The target is a bacterial pyrimidine/purine nucleoside phosphorylase.

Target sequence: MTYQSPQEFSAATVACKANLYFDGQVVSHSLTLVNGEKKTLGVVFPGLYRFETNAAEKMEIIAGQCKVKVADQDGWIGFEAGTWFDVPAKSYFEIEVMDGSVEYVCSYIA

Starting minibinder: DDEEIRRMRRVLEALVAIMERYIRAKRRGEDAAEAERDAEIAYRFFRRLYRRLARRLQRDPGNEALRSLYEYARRKLLEYQAVMGPEDH

All structures and effects on binding described here come from computation, and none has been measured.

The first mutant is D88I, and predicted binding is much stronger. In the binder's tail, Asp88 rests against target Tyr21, while isoleucine only grazes Tyr21, Phe51, Glu52 and Asn54. Its neighbours Glu87 and His89 gain backbone hydrogen bonds with target Glu52. Removing a negative charge probably lets the tail settle along this acidic strand. D88I becomes the incumbent.

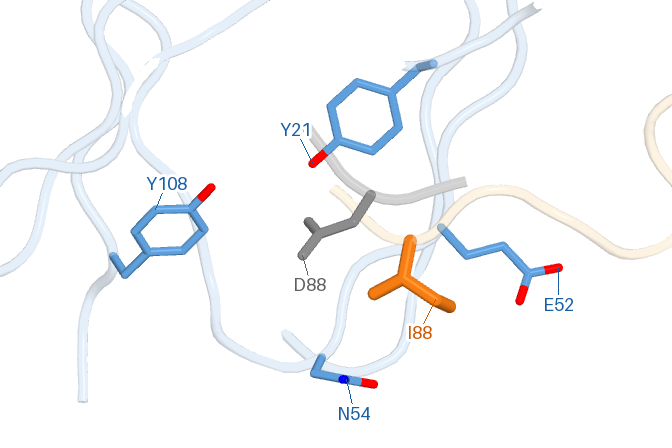
D88I with target Tyr21, Glu52, Asn54 and Tyr108, with the old side chain gray, the new one orange and target residues blue. Here and below, any dashes link polar atoms that lie close in one sampled model; the discussion ignores those that don't recur across predictions.

Q58M leaves predicted binding about the same. Gln58, on helix 2, hydrogen-bonds to the backbone of target Met98, whereas methionine packs against Met98 and Asp99. The packing seems to make up for the lost bond, and the incumbent keeps glutamine.

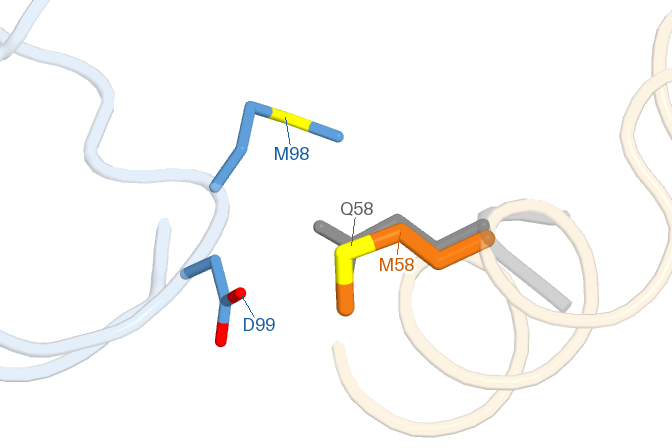
Q58M beside target Met98 and Asp99.

With Y50F/R74M, predicted binding is stronger. Both edits remove a polar link to target Glu96: a hydrogen bond from Tyr50 on helix 2 and a salt bridge from Arg74 on helix 3. Phe50 stays on target Leu48, and Met74 lies against Leu48 and Trp76. Nonpolar cover seems to suit this patch, although neither edit can be credited alone. Both are carried forward.

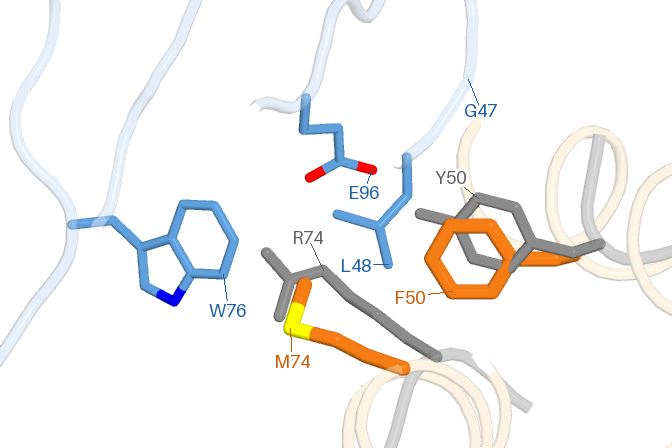
Y50F/R74M with target Gly47, Leu48, Trp76 and Glu96.

A54F/I88R makes predicted binding much weaker, with no reliable model of the complex. In the incumbent, Ala54 on helix 2 sits against target Met98, and Ile88 lightly touches the target. Added bulk at the first site or added charge at the second could be responsible.

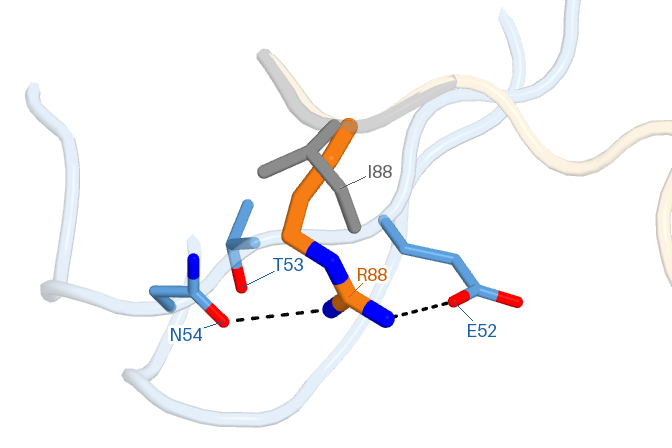
I88R near target Glu52, Thr53 and Asn54.

For F50V/Q58N, predicted binding is much weaker, and the binder's placement is uncertain. Both side chains get shorter, which could cost Phe50's contact with target Leu48 and Gln58's hydrogen bond, now made to target Asp99. This mutant cannot separate the two effects.

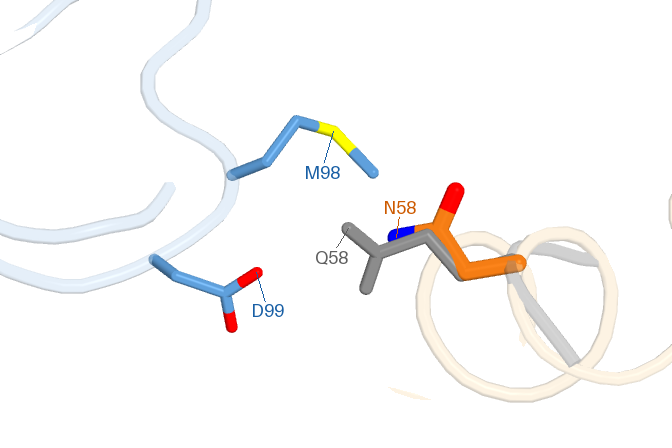
Q58N laid onto the earlier design's pose, with target Met98 and Asp99.

L78A gives weaker predicted binding. Leu78 on helix 3 packs against target Leu48 and Glu94, but with alanine the binder docks differently and this position meets target Arg50. The larger side chain likely helps seat the helix.

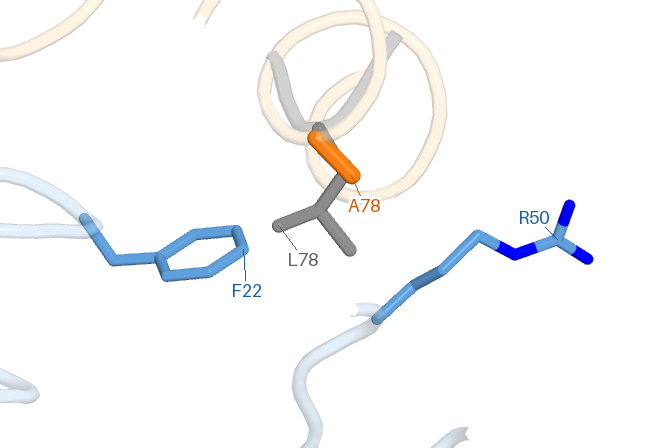
L78A with target Phe22 and Arg50, the old binder laid onto the new pose.

Predicted binding is much weaker with F50N. Phenylalanine covers target Leu48, while asparagine finds no lasting partner. Binder Arg44 also loses its salt bridge to target Asp23, and Arg47 its hydrogen bond to the backbone of target Phe22. A small polar residue apparently cannot hold helix 2 against this nonpolar patch.

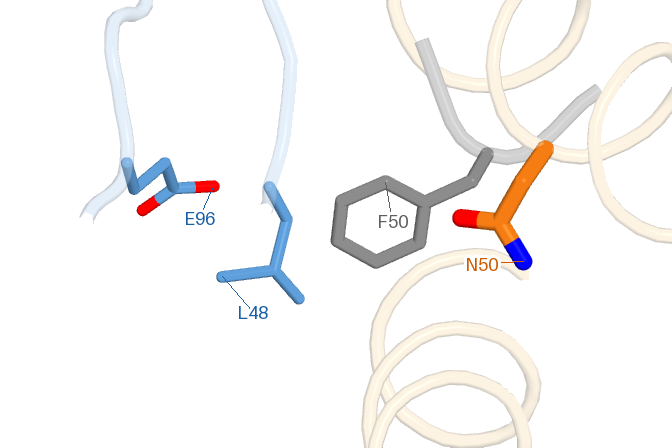
F50N near target Leu48 and Glu96.

E87S results in weaker predicted binding. In the tail, Glu87 lies against target Tyr21, Phe22 and Phe51 and pairs its backbone with Glu52. Serine makes only a backbone hydrogen bond to Tyr21, and although binder Pro86 picks up a bond to Glu52, His89 loses one. The longer side chain probably helps by covering the aromatic rings.

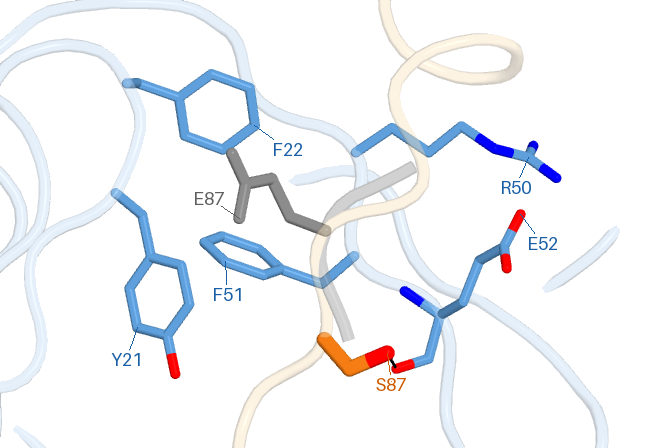
E87S with target Tyr21, Phe22, Arg50, Phe51 and Glu52.

With Y70N, predicted binding is much weaker, and no dependable binding arrangement emerges. Tyr70 on helix 3 hydrogen-bonds to target Glu96, which has already lost its links to binder positions 50 and 74. Asparagine can donate a hydrogen bond too, but is probably too short to reach.

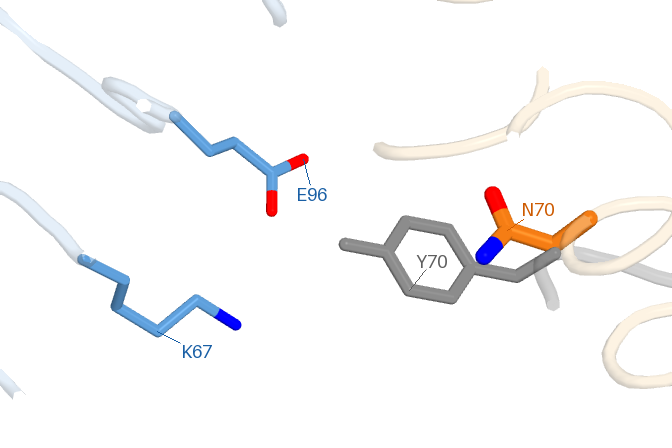
Y70N near target Lys67 and Glu96.

H89R also leaves predicted binding much weaker and the docking unresolved. The incumbent's terminal His89 nestles among target Phe51, Met59, Phe93, Tyr104 and Cys106, and hydrogen-bonds to Glu57 and Tyr104. This largely nonpolar pocket likely accommodates a compact ring better than a long, charged chain.

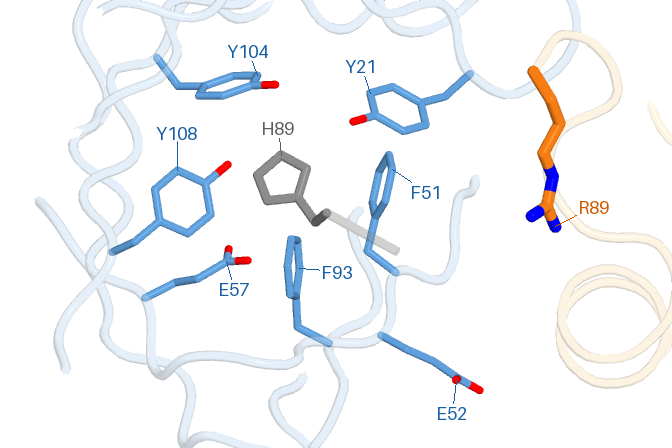
H89R laid onto the earlier design's pose, with target Tyr21, Phe51, Glu52, Glu57, Phe93, Tyr104 and Tyr108.

Q58E yields much weaker predicted binding, without a trustworthy structure. Gln58 touches target Met98 and hydrogen-bonds to Asp99. Glutamate has nearly the same shape but puts a negative charge beside that aspartate. Since neutral methionine was tolerated earlier, repulsion is a likelier cause than the missing bond.

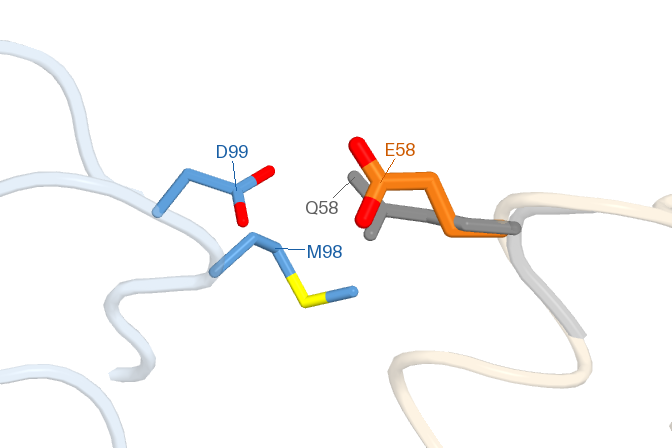
Q58E laid onto the earlier design's pose, with target Met98 and Asp99.

For Y70G, predicted binding is weaker. The hydrogen bond from Tyr70 to target Glu96 disappears, glycine makes no stable contact, and binder Met74 comes off target Trp76. This again suggests that the position needs tyrosine's reach, though the contacts do not show why glycine costs less than asparagine.

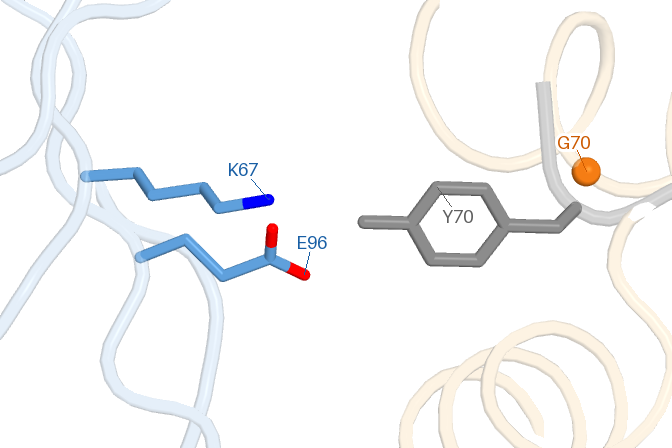
Y70G near target Lys67 and Glu96.

P86V makes predicted binding stronger. Pro86 in the tail merely leans on target Glu52, whereas valine packs against Tyr21, Phe22 and Phe51 and forms a backbone hydrogen bond with Glu52. Valine favors extended strands and has the backbone NH that proline lacks, which plausibly helps this pairing.

The rest of the tail shifts as well. Glu87 gives up the aromatic rings, and Ile88 bonds to the Glu52 backbone and enters the pocket of target Phe51, Met59 and Phe93, previously occupied by His89. P86V joins the incumbent.

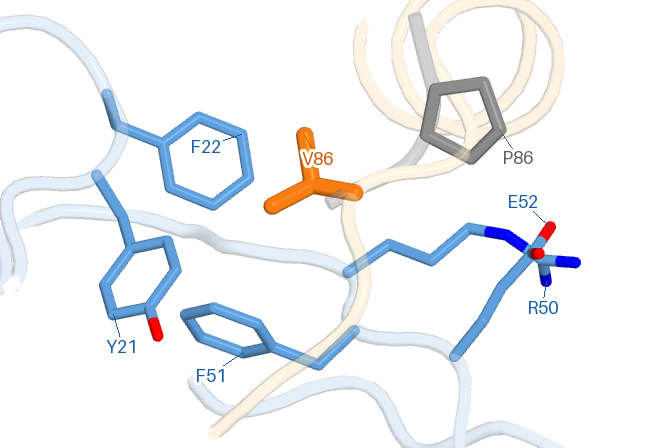
P86V with target Tyr21, Phe22, Arg50, Phe51 and Glu52.

Predicted binding is weaker for R47M. Arg47 on helix 2 forms a salt bridge with target Asp23 and a hydrogen bond to the Phe22 backbone. Methionine can make neither and only brushes target Leu48 and Tyr49, so this acidic loop appears to want a positively charged donor.

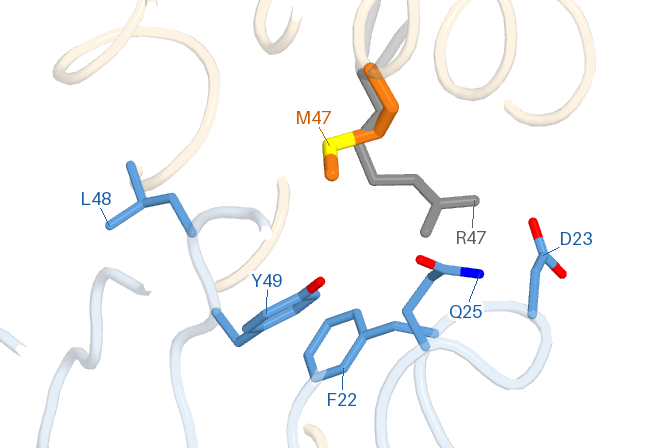
R47M with target Phe22, Asp23, Gln25, Leu48 and Tyr49.

With D1S/A54S, predicted binding is much weaker. Binder position 1 has no persistent contact with the target in either form. Ala54 grazes target Met98, and serine grazes both Met98 and Glu96. Location makes position 54 the likelier cause, but these faint contacts do not explain so large a drop.

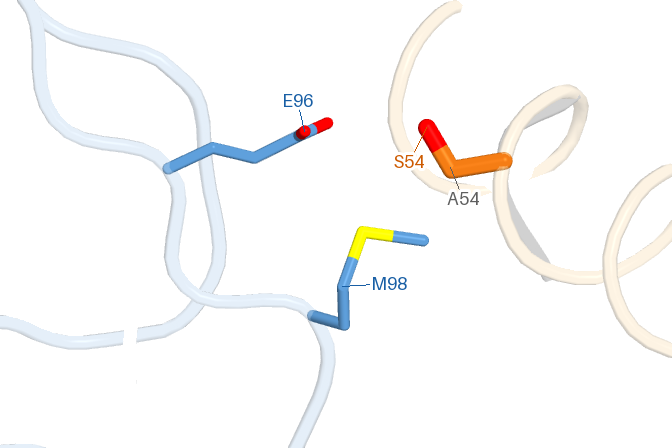
A54S near target Glu96 and Met98.

I88R on its own gives much weaker predicted binding. Ile88 packs in the target's nonpolar pocket, while arginine stays outside, forming a salt bridge with target Glu52 and a hydrogen bond to Asn54. Binder Val86 also loses target Tyr21 and Phe22. The new polar bonds apparently cannot repay the lost packing.

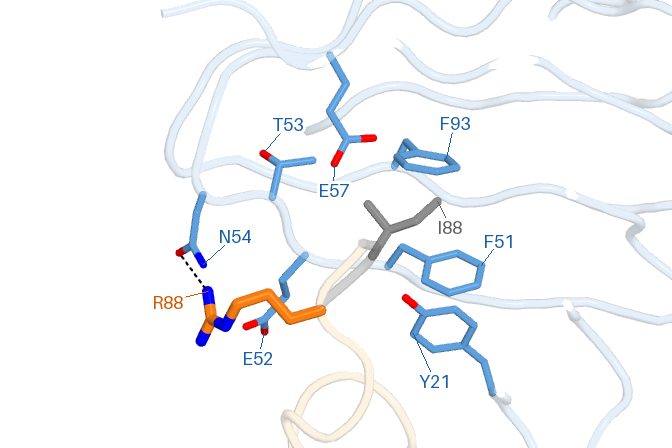
I88R with target Tyr21, Phe51, Glu52, Thr53, Asn54, Glu57 and Phe93.

R55P produces weaker predicted binding. Neither residue makes a consistent contact with the target, but nearby Gln58 loses its hydrogen bond to target Asp99. Proline interrupts helical hydrogen bonding, so it probably distorts this stretch of helix 2.

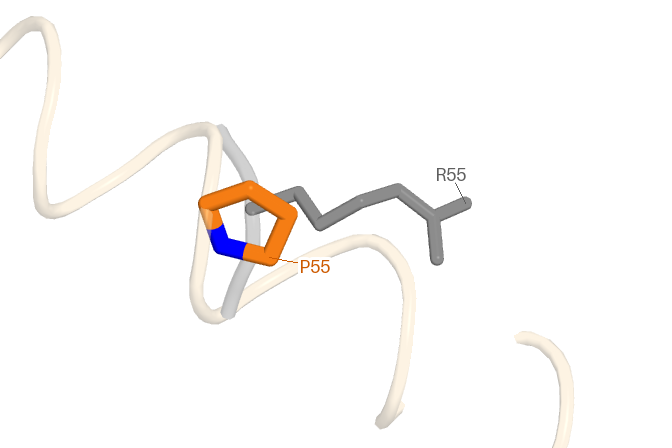
R55P, with no target residue close enough to be drawn.

For A54S alone, predicted binding is much weaker, so this edit can account for the D1S/A54S result. Both alanine and serine only skim target Met98, yet binder Gln58 loses its bond to target Asp99, and Ile88 its backbone bond to target Glu52. Serine's polarity or lower helix preference may matter, but the size of the effect remains unexplained.

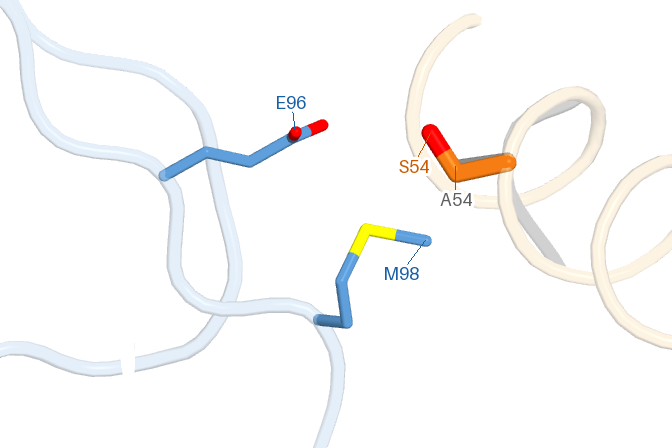
A54S beside target Glu96 and Met98.

The best design overall carries Y50F/R74M/P86V/D88I. Its predicted binding is much stronger than the starting design's, and its interface is modelled with confidence.

Final sequence: DDEEIRRMRRVLEALVAIMERYIRAKRRGEDAAEAERDAEIAYRFFRRLFRRLARRLQRDPGNEALRSLYEYAMRKLLEYQAVMGVEIH

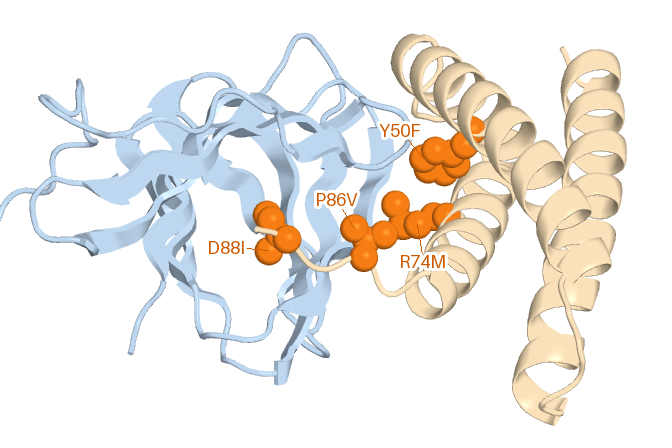
The whole final complex, with the target pale blue, the binder pale orange and side chains that differ from the start as orange spheres.

For this target, the predictions favor a binder tail that pairs its backbone with target Glu52 and presents branched, nonpolar side chains. Val86 covers target Tyr21, Phe22 and Phe51, and Ile88 sits among Phe51, Met59 and Phe93. Glu87 and His89 were also preferred over their replacements, although both were tested before the tail shifted.

On the helices, the predictions favor sizeable nonpolar residues around target Leu48, namely binder Phe50, Met74 and Leu78. Around that patch they favor polar groups with enough reach: Arg47 for target Asp23 and Tyr70 for target Glu96. Binder position 58 tolerates neutral glutamine or methionine, and position 54 does best as alanine.

The predictions argue against arginine at binder positions 88 and 89, negative charge at 58 or 88, shorter side chains at 50, 70 and 78, serine at 54 and proline within helix 2.